Substitutions in a nanobody against phosphoenolpyruvate guanylyltransferase

The target is bacterial phosphoenolpyruvate guanylyltransferase: MNIWAIIPVKPLRDSKSRISHILSGDERAELTSYLMGRTIDVLSEVMAISRTLVVSRDPAALKIARQHGASTYGETEKQDLNLALTRASHIAAAQKANCVLVLPSDLPLLTVEDVEMMVDVASPAVRDGKSGYHFAGRYMVICTDQSAEGTNALLICPPTGFSFQYGPDSFRQHLAEAERLGMSKRIVYAAGIEFDIDTEEDWKAYQALQPQSILTN

The starting nanobody, numbered sequentially rather than by an antibody scheme: QVQLVESGGGSVQAGGSLRLSCAASGNTFSIYAMGWFRQAPGKEREGVAALYRLSGSTYYADSVKGRFTVSLDNAKNTVYLQMNSLKPEDTALYYCAALVYIISEETGGVRPKYYWGQGTQVTVSA

Co-folded model of the target and the binder:
């Protein structure tokens, strides 16, 4: 399999705005940088992920991504997320990727096992029980967040022809797009994907799981 | 249902080698990864090595990289752990694990589930 991971990243100082009352802009940038690097490192351990592409207009984010071995795509202006993902998916397809895996940079509990599960569930061999591995037809594998409203992982095969629906209620909107396209689909439930740091409550929950500073790992 | 049967544990002097085996039976088609965990007395269970069936990816804990090798015989549904250059710190109860898909008939969602062996003791003397 030849999967490109795509990680869209907001400017580092603009990230995690919902916790700006407890973390400064510098602190949020440090957290976002750490989580992005960790996410890239996890993806680098997964053989089926042939490339990780970080998409951002922030040169600092792009520099950190390159330091962790990711490819980068610099946006020249603020863009709609769904358009940026569509463009990245076309780049992946032009370079012979079979699938794209869209992940945010802020999944602090993400594991190699979580990514391998997304890949395995997409495999026709797992689905059909037949010998050999191939990607026939169109597939979507999706994992939502803890509130079952957003989308914290999205794997699509082939990379193009899918209309990304990030935004309000994106979990249901992505399921509807898969139905519109007649895609085979699987929903995955994985704690390391479902948990993200978005609110003060998420930050406190994460710190309770990590009595030592997360920035020393 | 998946059943796991481990073998190959025992006692060895530091610097020695052991090979653990774990044979899976039952609904083995639904296994997407097999691997090894260990638990030393008074410590939490930790992942040691895993092999992902479809991708072929392998994973190793930092403490065992370069010394341990995980491999899979698909025809026998058997995972192996070759342990070389053993240290007293490797002394633990070693568990085989299989990660399977559980498909909810109510939601159609897919969840991971671990199946575990009974464990086999590895003791490394100084």
């Amino acid at each position: 399999m030849n999967i490109w991971a795509i990680i869209p990243v907001k400017p580092l100082r603009d990230s995690k705005s919902r916790i700006s009352h407890i973390l400064s802009g510098d602190e949020r940038a440090e957290l976002t940088s750490y989580l992005m690097g960790r996410t890239i490192d996890v993806l680098s351990e997964v053989m089926a992920i042939s490339r990780t592409l970080v998409v951002s207009r922030d040169p600092a984010a792009l520099k950190i991504a390159r330091q962790h071995g990711a490819s980068t795509y610099g946006e020249t202006e603020k863009q709609d997320l769904n358009l940026a993902l569509t463009r990245a998916s076309h780049i992946a397809a032009a370079q012979k990727a079979n699938c794209v895996l869209v992940l945010p940079s802020d999944l602090p509990l993400l594991t190699v096992e979580d990514v391998e599960m997304m890949v395995d569930v997409a495999s026709p061999a797992v689905r059909d029980g037949k010998s050999g591995y191939h990607f026939a037809g169109r597939y979507m594998v999706i994992c939502t967040d803890q509130s079952a409203e957003g989308t914290n992982a999205l794997l699509i095969c082939p990379p193009t022809g899918f209309s990304f629906q990030y935004g309000p209620d994106s979990f249901r909107q992505h399921l509807a797009e898969a139905e519109r396209l007649g895609m085979s689909k699987r929903i995955v439930y994985a704690a390391g994907i479902e948990f993200d740091i978005d609110t003060e409550e998420d930050w406190k929950a994460y710190q309770a799981l990590q009595p030592q500073s997360i920035l020393t790992n | 249902q998946v059943q796991l049967v481990e073998s190959g544990g025992g006692s060895v002097q530091a610097g020695g080698s052991l090979r653990l085996s774990c044979a899976a039976s039952g609904n083995t088609f639904s296994i997407y990864a097999m691997g090894w965990f260990r638990q030393a007395p008074g410590k939490e269970r930790e992942g040691v090595a895993a092999l992902y069936r479809l991708s072929g990816s392998t994973y190793y804990a930092d403490s065992v990289k370069g010394r341990f090798t995980v491999s899979l015989d698909n025809a026998k549904n058997t995972v192996y752990l070759q342990m070389n250059s053993l240290k007293p710190e490797d002394t633990a109860l070693y568990y085989c694990a299989a990660l399977v898909y559980i498909i909810s008939e109510e939601t159609g969602g897919v969840r991971p589930k671990y199946y575990w062996g009974q464990g086999t003791q590895v003791t490394v003397s100084a």

All structures and binding effects here are computed predictions, not experimental measurements.

Does changing the binder's tyrosine 52 to tryptophan and leucine 54 to valine damage binding? It doesn't; predicted binding improves. Both positions lie in CDR2. Trp52 rests against the target's helical Glu113 and Glu116, as the tyrosine does, and adds a hydrogen bond to target Asp120. The shorter Val54 gives up the leucine's contacts with target Asp120 and Val126, while binder Tyr32 and Tyr101 lose touch with target Met117 and Val126, respectively. Neither substitution can be credited alone, and both enter the baseline, the best design so far.

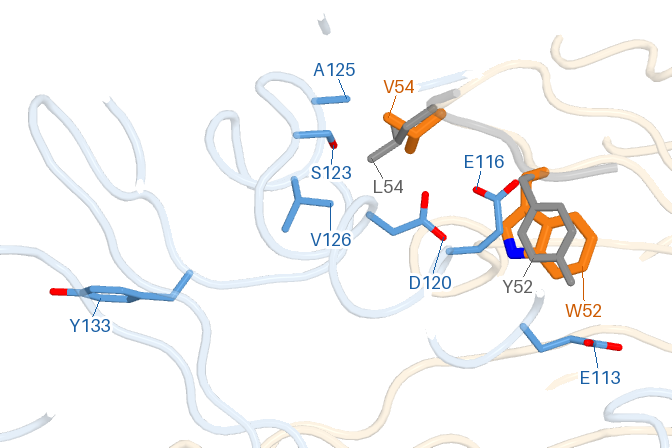
Tyrosine 52 to tryptophan and leucine 54 to valine, with old side chains in gray, new ones in orange and target residues, including Glu113, Glu116, Asp120 and Val126, in blue. Throughout, dashed lines are the polar contacts of just the one model drawn; the text follows the consensus of the predictions, so the two can differ.

Would changing tryptophan 52 to phenylalanine make the binder better? Probably, yes; the prediction improves. Phe52 stays against target Glu113 and Glu116 but cannot hydrogen-bond to Asp120, so that bond appears dispensable. A smaller ring may fit the helix more comfortably, although the contacts alone do not explain the gain. Phe52 is carried forward.

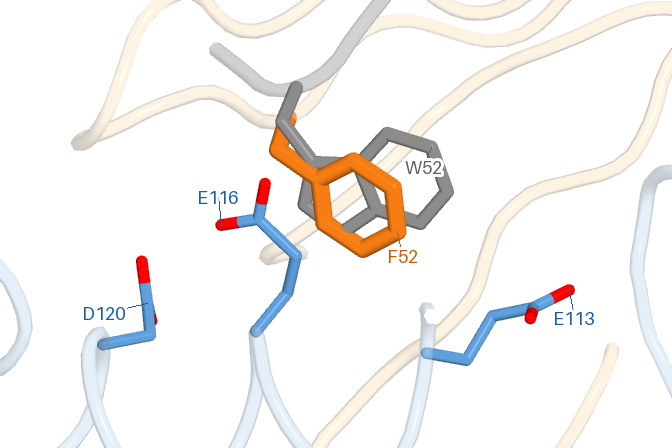
Tryptophan 52 to phenylalanine, beside target Glu113, Glu116 and Asp120.

Is the arginine 111 to lysine variant going to bind the target worse? Yes, it is predicted to bind worse. In CDR3, either residue lies against Tyr189 in a target loop, and both are positively charged. Arginine's flat guanidinium group may suit the aromatic ring better than lysine's amine does. The baseline keeps Arg111.

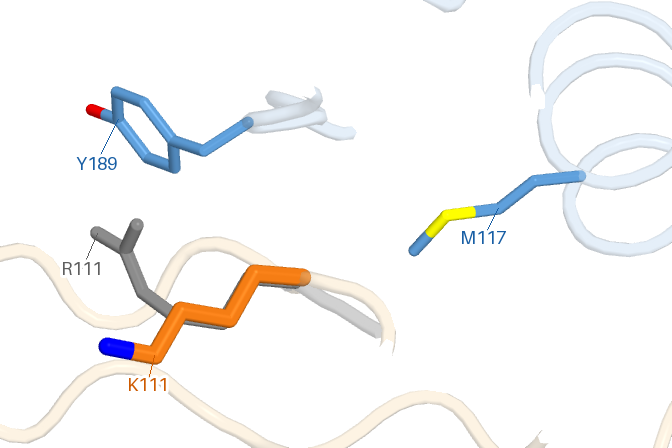
Arginine 111 to lysine, with target Met117 and Tyr189.

What does changing alanine 50 to isoleucine do to complex formation? It is predicted to leave it about the same. Ala50, in CDR2, contacts Ile214 near the target's C-terminus, and isoleucine reaches the neighbouring Leu215 as well. There seems to be room for a larger hydrophobic group but little reward for it, so Ala50 stays.

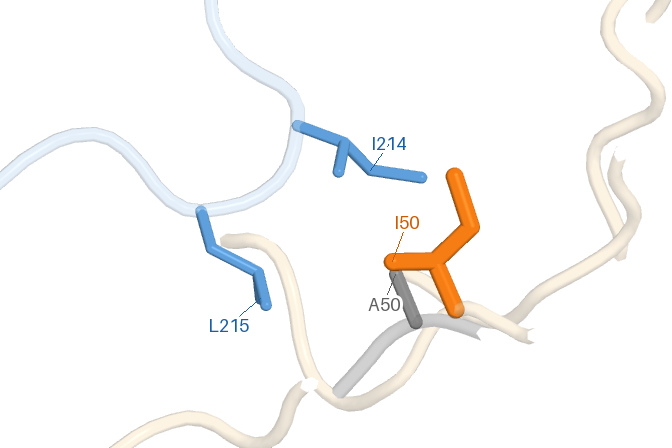
Alanine 50 to isoleucine, next to target Ile214 and Leu215.

Is complex formation favoured or disfavoured by changing phenylalanine 29 to leucine and threonine 107 to asparagine? Neither; the prediction hardly moves. In CDR1, Phe29 only grazes target Val126 and Asp128, and leucine makes no lasting contact. In CDR3, Asn107 hydrogen-bonds to target Tyr189 just as the threonine does. Little appears to be lost or gained, and neither substitution is kept.

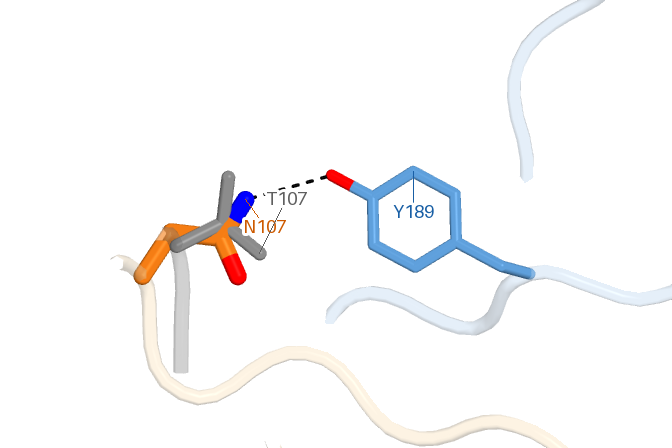
Threonine 107 to asparagine, beside target Tyr189.

Does changing tyrosine 32 to arginine strengthen or weaken the complex? It is predicted to strengthen it. The CDR1 tyrosine leans on target Met117 and Asp120, whereas arginine forms a salt bridge with Asp120. This face of the target helix is rich in acidic residues, so a positive charge plausibly serves better than a neutral ring. Arg32 joins the baseline.

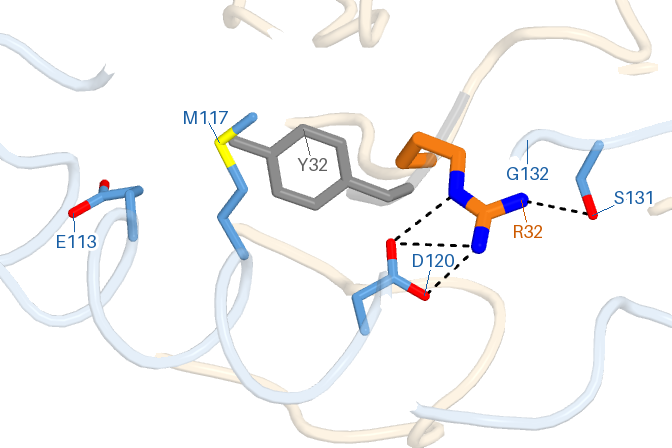
Tyrosine 32 to arginine, with target residues including Glu113, Met117 and Asp120.

Does changing tyrosine 114 to methionine damage binding? It doesn't; predicted binding is stable. In this baseline, Tyr114 of CDR3 just brushes target Glu113, and methionine has no consistent partner. Losing so marginal a contact seems to cost little. Tyr114 remains.

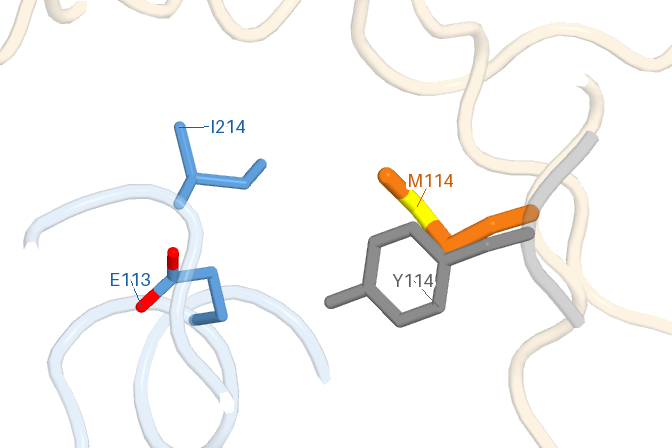
Tyrosine 114 to methionine, near target Glu113 and Ile214.

Would changing proline 112 to serine make the binder better? Probably not; predicted binding looks unchanged. Both versions of this CDR3 residue sit against target Met117. With serine, binder Leu99 and Tyr114 settle onto target Glu113, and Tyr114 also hydrogen-bonds to it. Removing proline's rigid ring may let the loop adjust, but the added contacts bring no clear benefit, and the baseline is unchanged by this step.

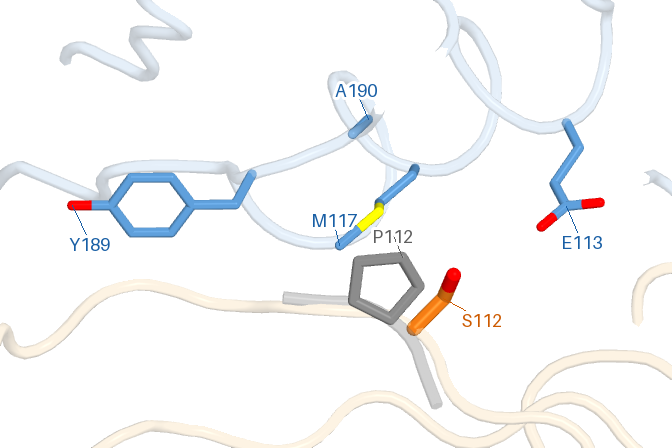
Proline 112 to serine, with target Glu113, Met117, Tyr189 and Ala190.

Is the variant that changes phenylalanine 52 to glutamine and isoleucine 103 to leucine going to bind worse? Yes, far worse, according to the prediction. Gln52 retains the contact with target Glu116 but loses Glu113. In CDR3, Leu103 skims target Arg186, where the isoleucine has no regular contact. The binder shifts on the target, and its Ser55 and Ser57 lose their hydrogen bonds to Glu116. New contacts from binder Arg32, Ala50 and Val54 do not compensate. The ring at 52 may hold CDR2 in place, though this step cannot separate the two substitutions. Both are discarded.

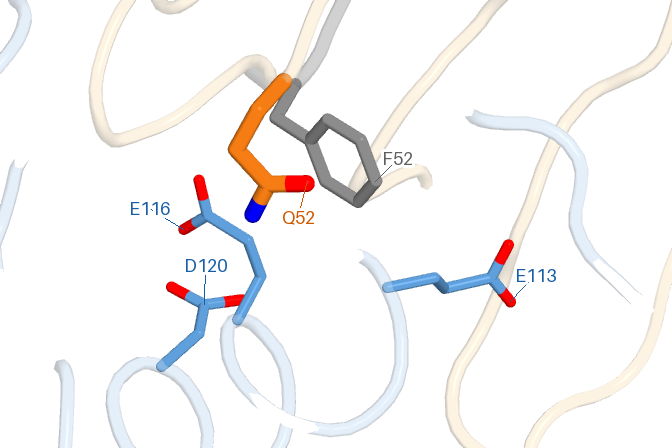
Phenylalanine 52 to glutamine, beside target Glu113, Glu116 and Asp120.

What happens to complex formation on changing serine 104 to asparagine and proline 112 to serine? It is predicted to be favoured. Neither residue at CDR3 position 104 holds a contact with the target, and Ser112 keeps the proline's contact with target Met117. Elsewhere, binder Leu99 meets target Glu113, while target Arg186 gains a contact with binder Ile103 and a salt bridge with binder Glu105. Since Ser112 alone makes little difference to the same baseline, Asn104 appears to matter, by itself or together with the serine, perhaps by shaping the loop. Both enter the baseline.

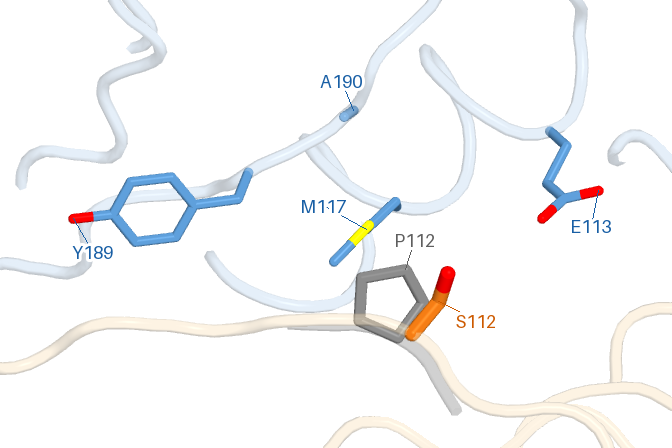
Proline 112 to serine, shown among target Glu113, Met117, Tyr189 and Ala190.

Is complex formation favoured or disfavoured by changing phenylalanine 52 to alanine and tyrosine 59 to serine? It is predicted to be strongly disfavoured. Phe52 covers target Glu113 and Glu116. Tyr59, also in CDR2, spans target Glu45, Val112, Glu116 and Leu215 and hydrogen-bonds to Glu116. Neither small replacement maintains any contact. The binder moves, and although its Tyr101 gains a hydrogen bond to target Asp120, its Ser55 and Ser57 again let go of Glu116. Lost aromatic surface is the likely cause, with each ring's share unknown. Both rings stay.

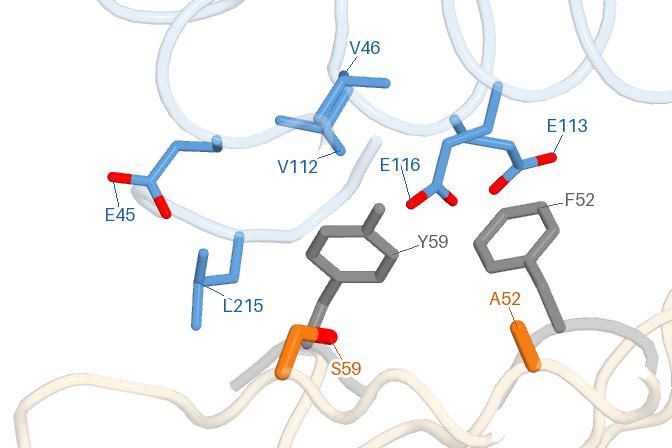
Phenylalanine 52 to alanine and tyrosine 59 to serine, with target residues including Glu45, Val112, Glu113, Glu116 and Leu215.

Does changing leucine 99 to tyrosine strengthen or weaken the complex? It weakens the modelled complex. Either side chain at this CDR3 position lies against target Glu113, so the contacts do not account for the loss. The larger, stiffer ring may simply fit less well. Leu99 is retained.

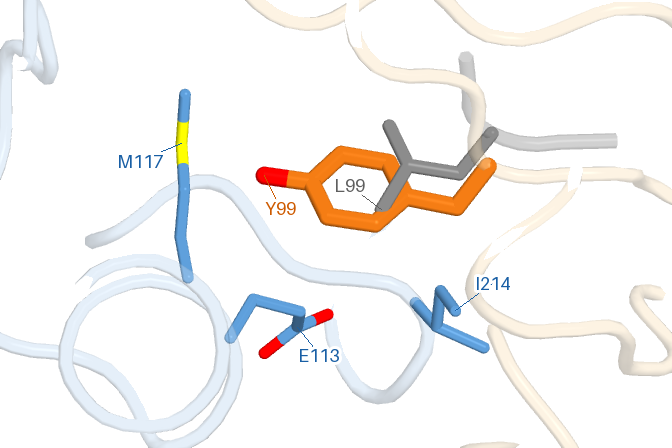
Leucine 99 to tyrosine, near target Glu113, Met117 and Ile214.

Does changing tyrosine 101 to phenylalanine damage binding? It doesn't; computed binding holds steady. Both rings reach from CDR3 to target Met117, Asp120 and Val121, and binder Arg32 picks up a contact with target Val126. The hydroxyl seems unnecessary on this partly hydrophobic patch. With no clear gain, the baseline keeps Tyr101.

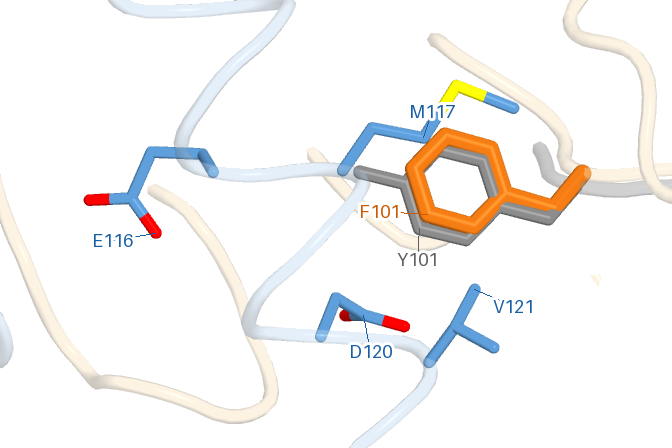
Tyrosine 101 to phenylalanine, with target Glu116, Met117, Asp120 and Val121.

Would changing phenylalanine 52 to serine and tyrosine 101 to arginine make the binder better? Probably not; the prediction looks far worse. In the baseline, these rings together cover target Glu113, Glu116, Met117, Asp120 and Val121. The variant cannot be placed reliably on the target, so its contacts are unknown. An extra positive charge apparently cannot make up for removing both rings from the acidic helix, though neither substitution can be blamed alone. Neither is kept.

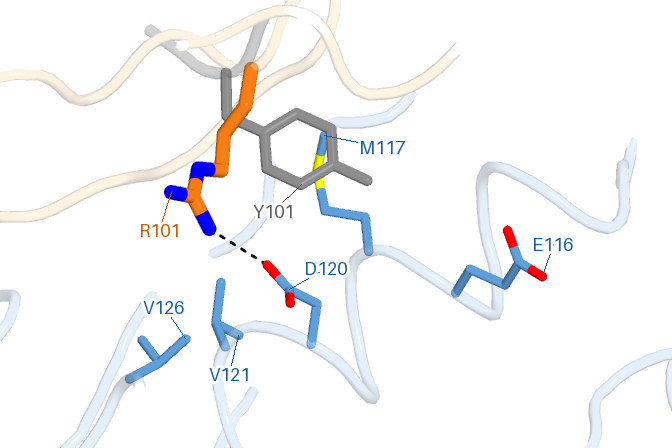
Tyrosine 101 to arginine, with target Glu116, Met117, Asp120, Val121 and Val126.

Is the leucine 99 to serine variant going to bind worse? Yes, weaker binding is expected. Serine scarcely reaches target Glu113, on which the leucine rests. Binder Arg32 also loses its salt bridge to target Asp120, and binder Ser112 its contact with target Met117, although binder Tyr101 gains a hydrogen bond to Asp120. Together with the tyrosine result, this suggests that position 99 suits a medium-sized aliphatic side chain. Leu99 stays.

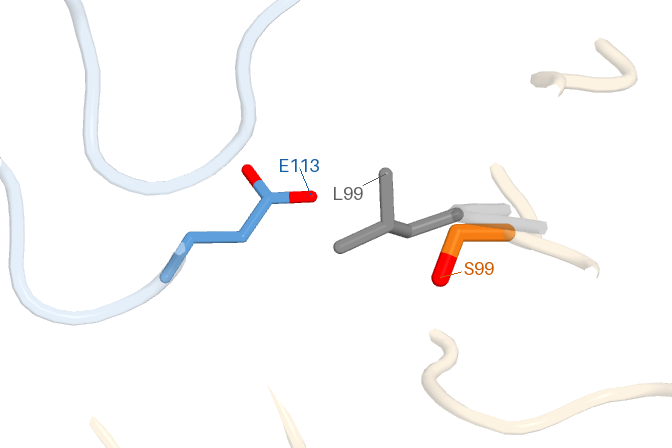
Leucine 99 to serine, beside target Glu113.

How does complex formation respond to changing serine 57 to alanine and threonine 107 to aspartate? It is predicted to be disfavoured. Lacking a hydroxyl, Ala57 in CDR2 loses the hydrogen bond to target Glu116 and only lightly touches that residue and target Met47. Asp107 trades the threonine's faint contact with target Ile187 for a hydrogen bond to target Tyr189. The backbone hydrogen bond of binder Gly108 moves from target Ile187 to Arg186, which loses its contacts with binder Ile103 and Glu105. Binder Tyr101 gains a hydrogen bond to target Asp120. Either the missing hydroxyl or the altered CDR3 contacts could explain the loss, and neither substitution is kept.

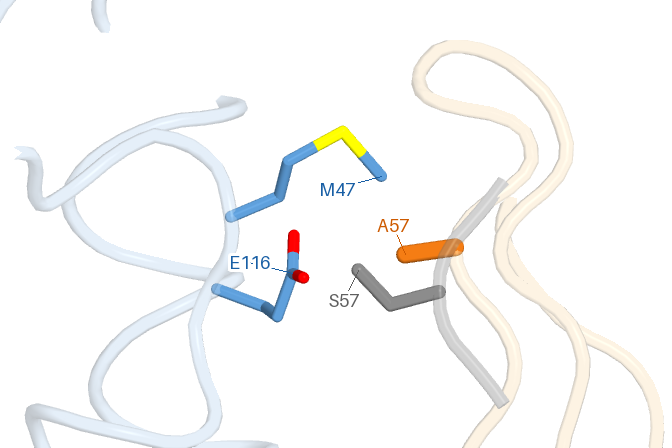
Serine 57 to alanine, near target Met47 and Glu116.

The best design overall is: QVQLVESGGGSVQAGGSLRLSCAASGNTFSIRAMGWFRQAPGKEREGVAALFRVSGSTYYADSVKGRFTVSLDNAKNTVYLQMNSLKPEDTALYYCAALVYIINEETGGVRSKYYWGQGTQVTVSA

Its net substitutions are tyrosine 32 to arginine, tyrosine 52 to phenylalanine, leucine 54 to valine, serine 104 to asparagine and proline 112 to serine. It is predicted to bind far better than the starting nanobody, and its interface is modelled with confidence.

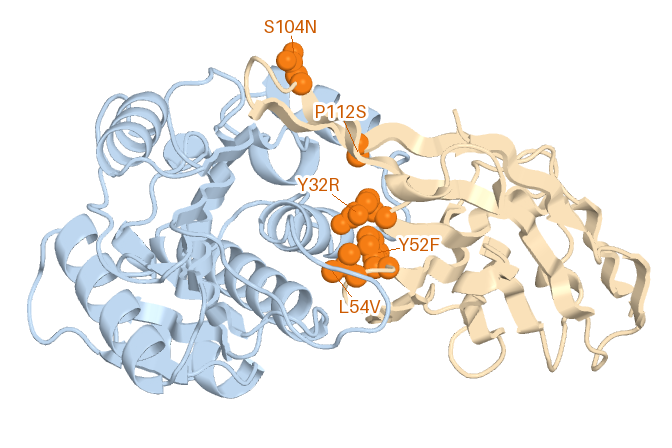
The whole final complex, with the target in pale blue, the binder in pale orange and the side chains that differ from the start as orange spheres.

The predictions favour a binder that covers the target helix from Val112 to Val121 with aromatic rings and supplies partners for its acidic residues. On the binder, that means phenylalanine at 52, tyrosine at 59 and either ring at 101, with leucine at 99 against target Glu113. Binder Arg32 pairs with target Asp120, and binder Ser55, Ser57 and Tyr59 hydrogen-bond to target Glu116. In the final model, binder Val54 also contacts target Asp120, Val126 and Tyr133.

The other main site runs from target Arg186 to Tyr189, along a strand and into a loop. Here the binder's Gly108 and Val110 supply backbone hydrogen bonds, its Ile103 and Glu105 engage Arg186, and its Arg111 lies against Tyr189. The predictions favour asparagine at 104 with serine at 112, possibly for their effect on the shape of CDR3. Binder Phe37, in the framework, joins Ala50 and Tyr114 around target Ile214, where isoleucine at 50 adds no predicted benefit.

Above all, the predictions argue against small or polar replacements for the binder's Phe52, which appear in every large loss, though always with a second substitution. They also disfavour tyrosine or serine at 99, lysine at 111, and alanine at 57 combined with aspartate at 107.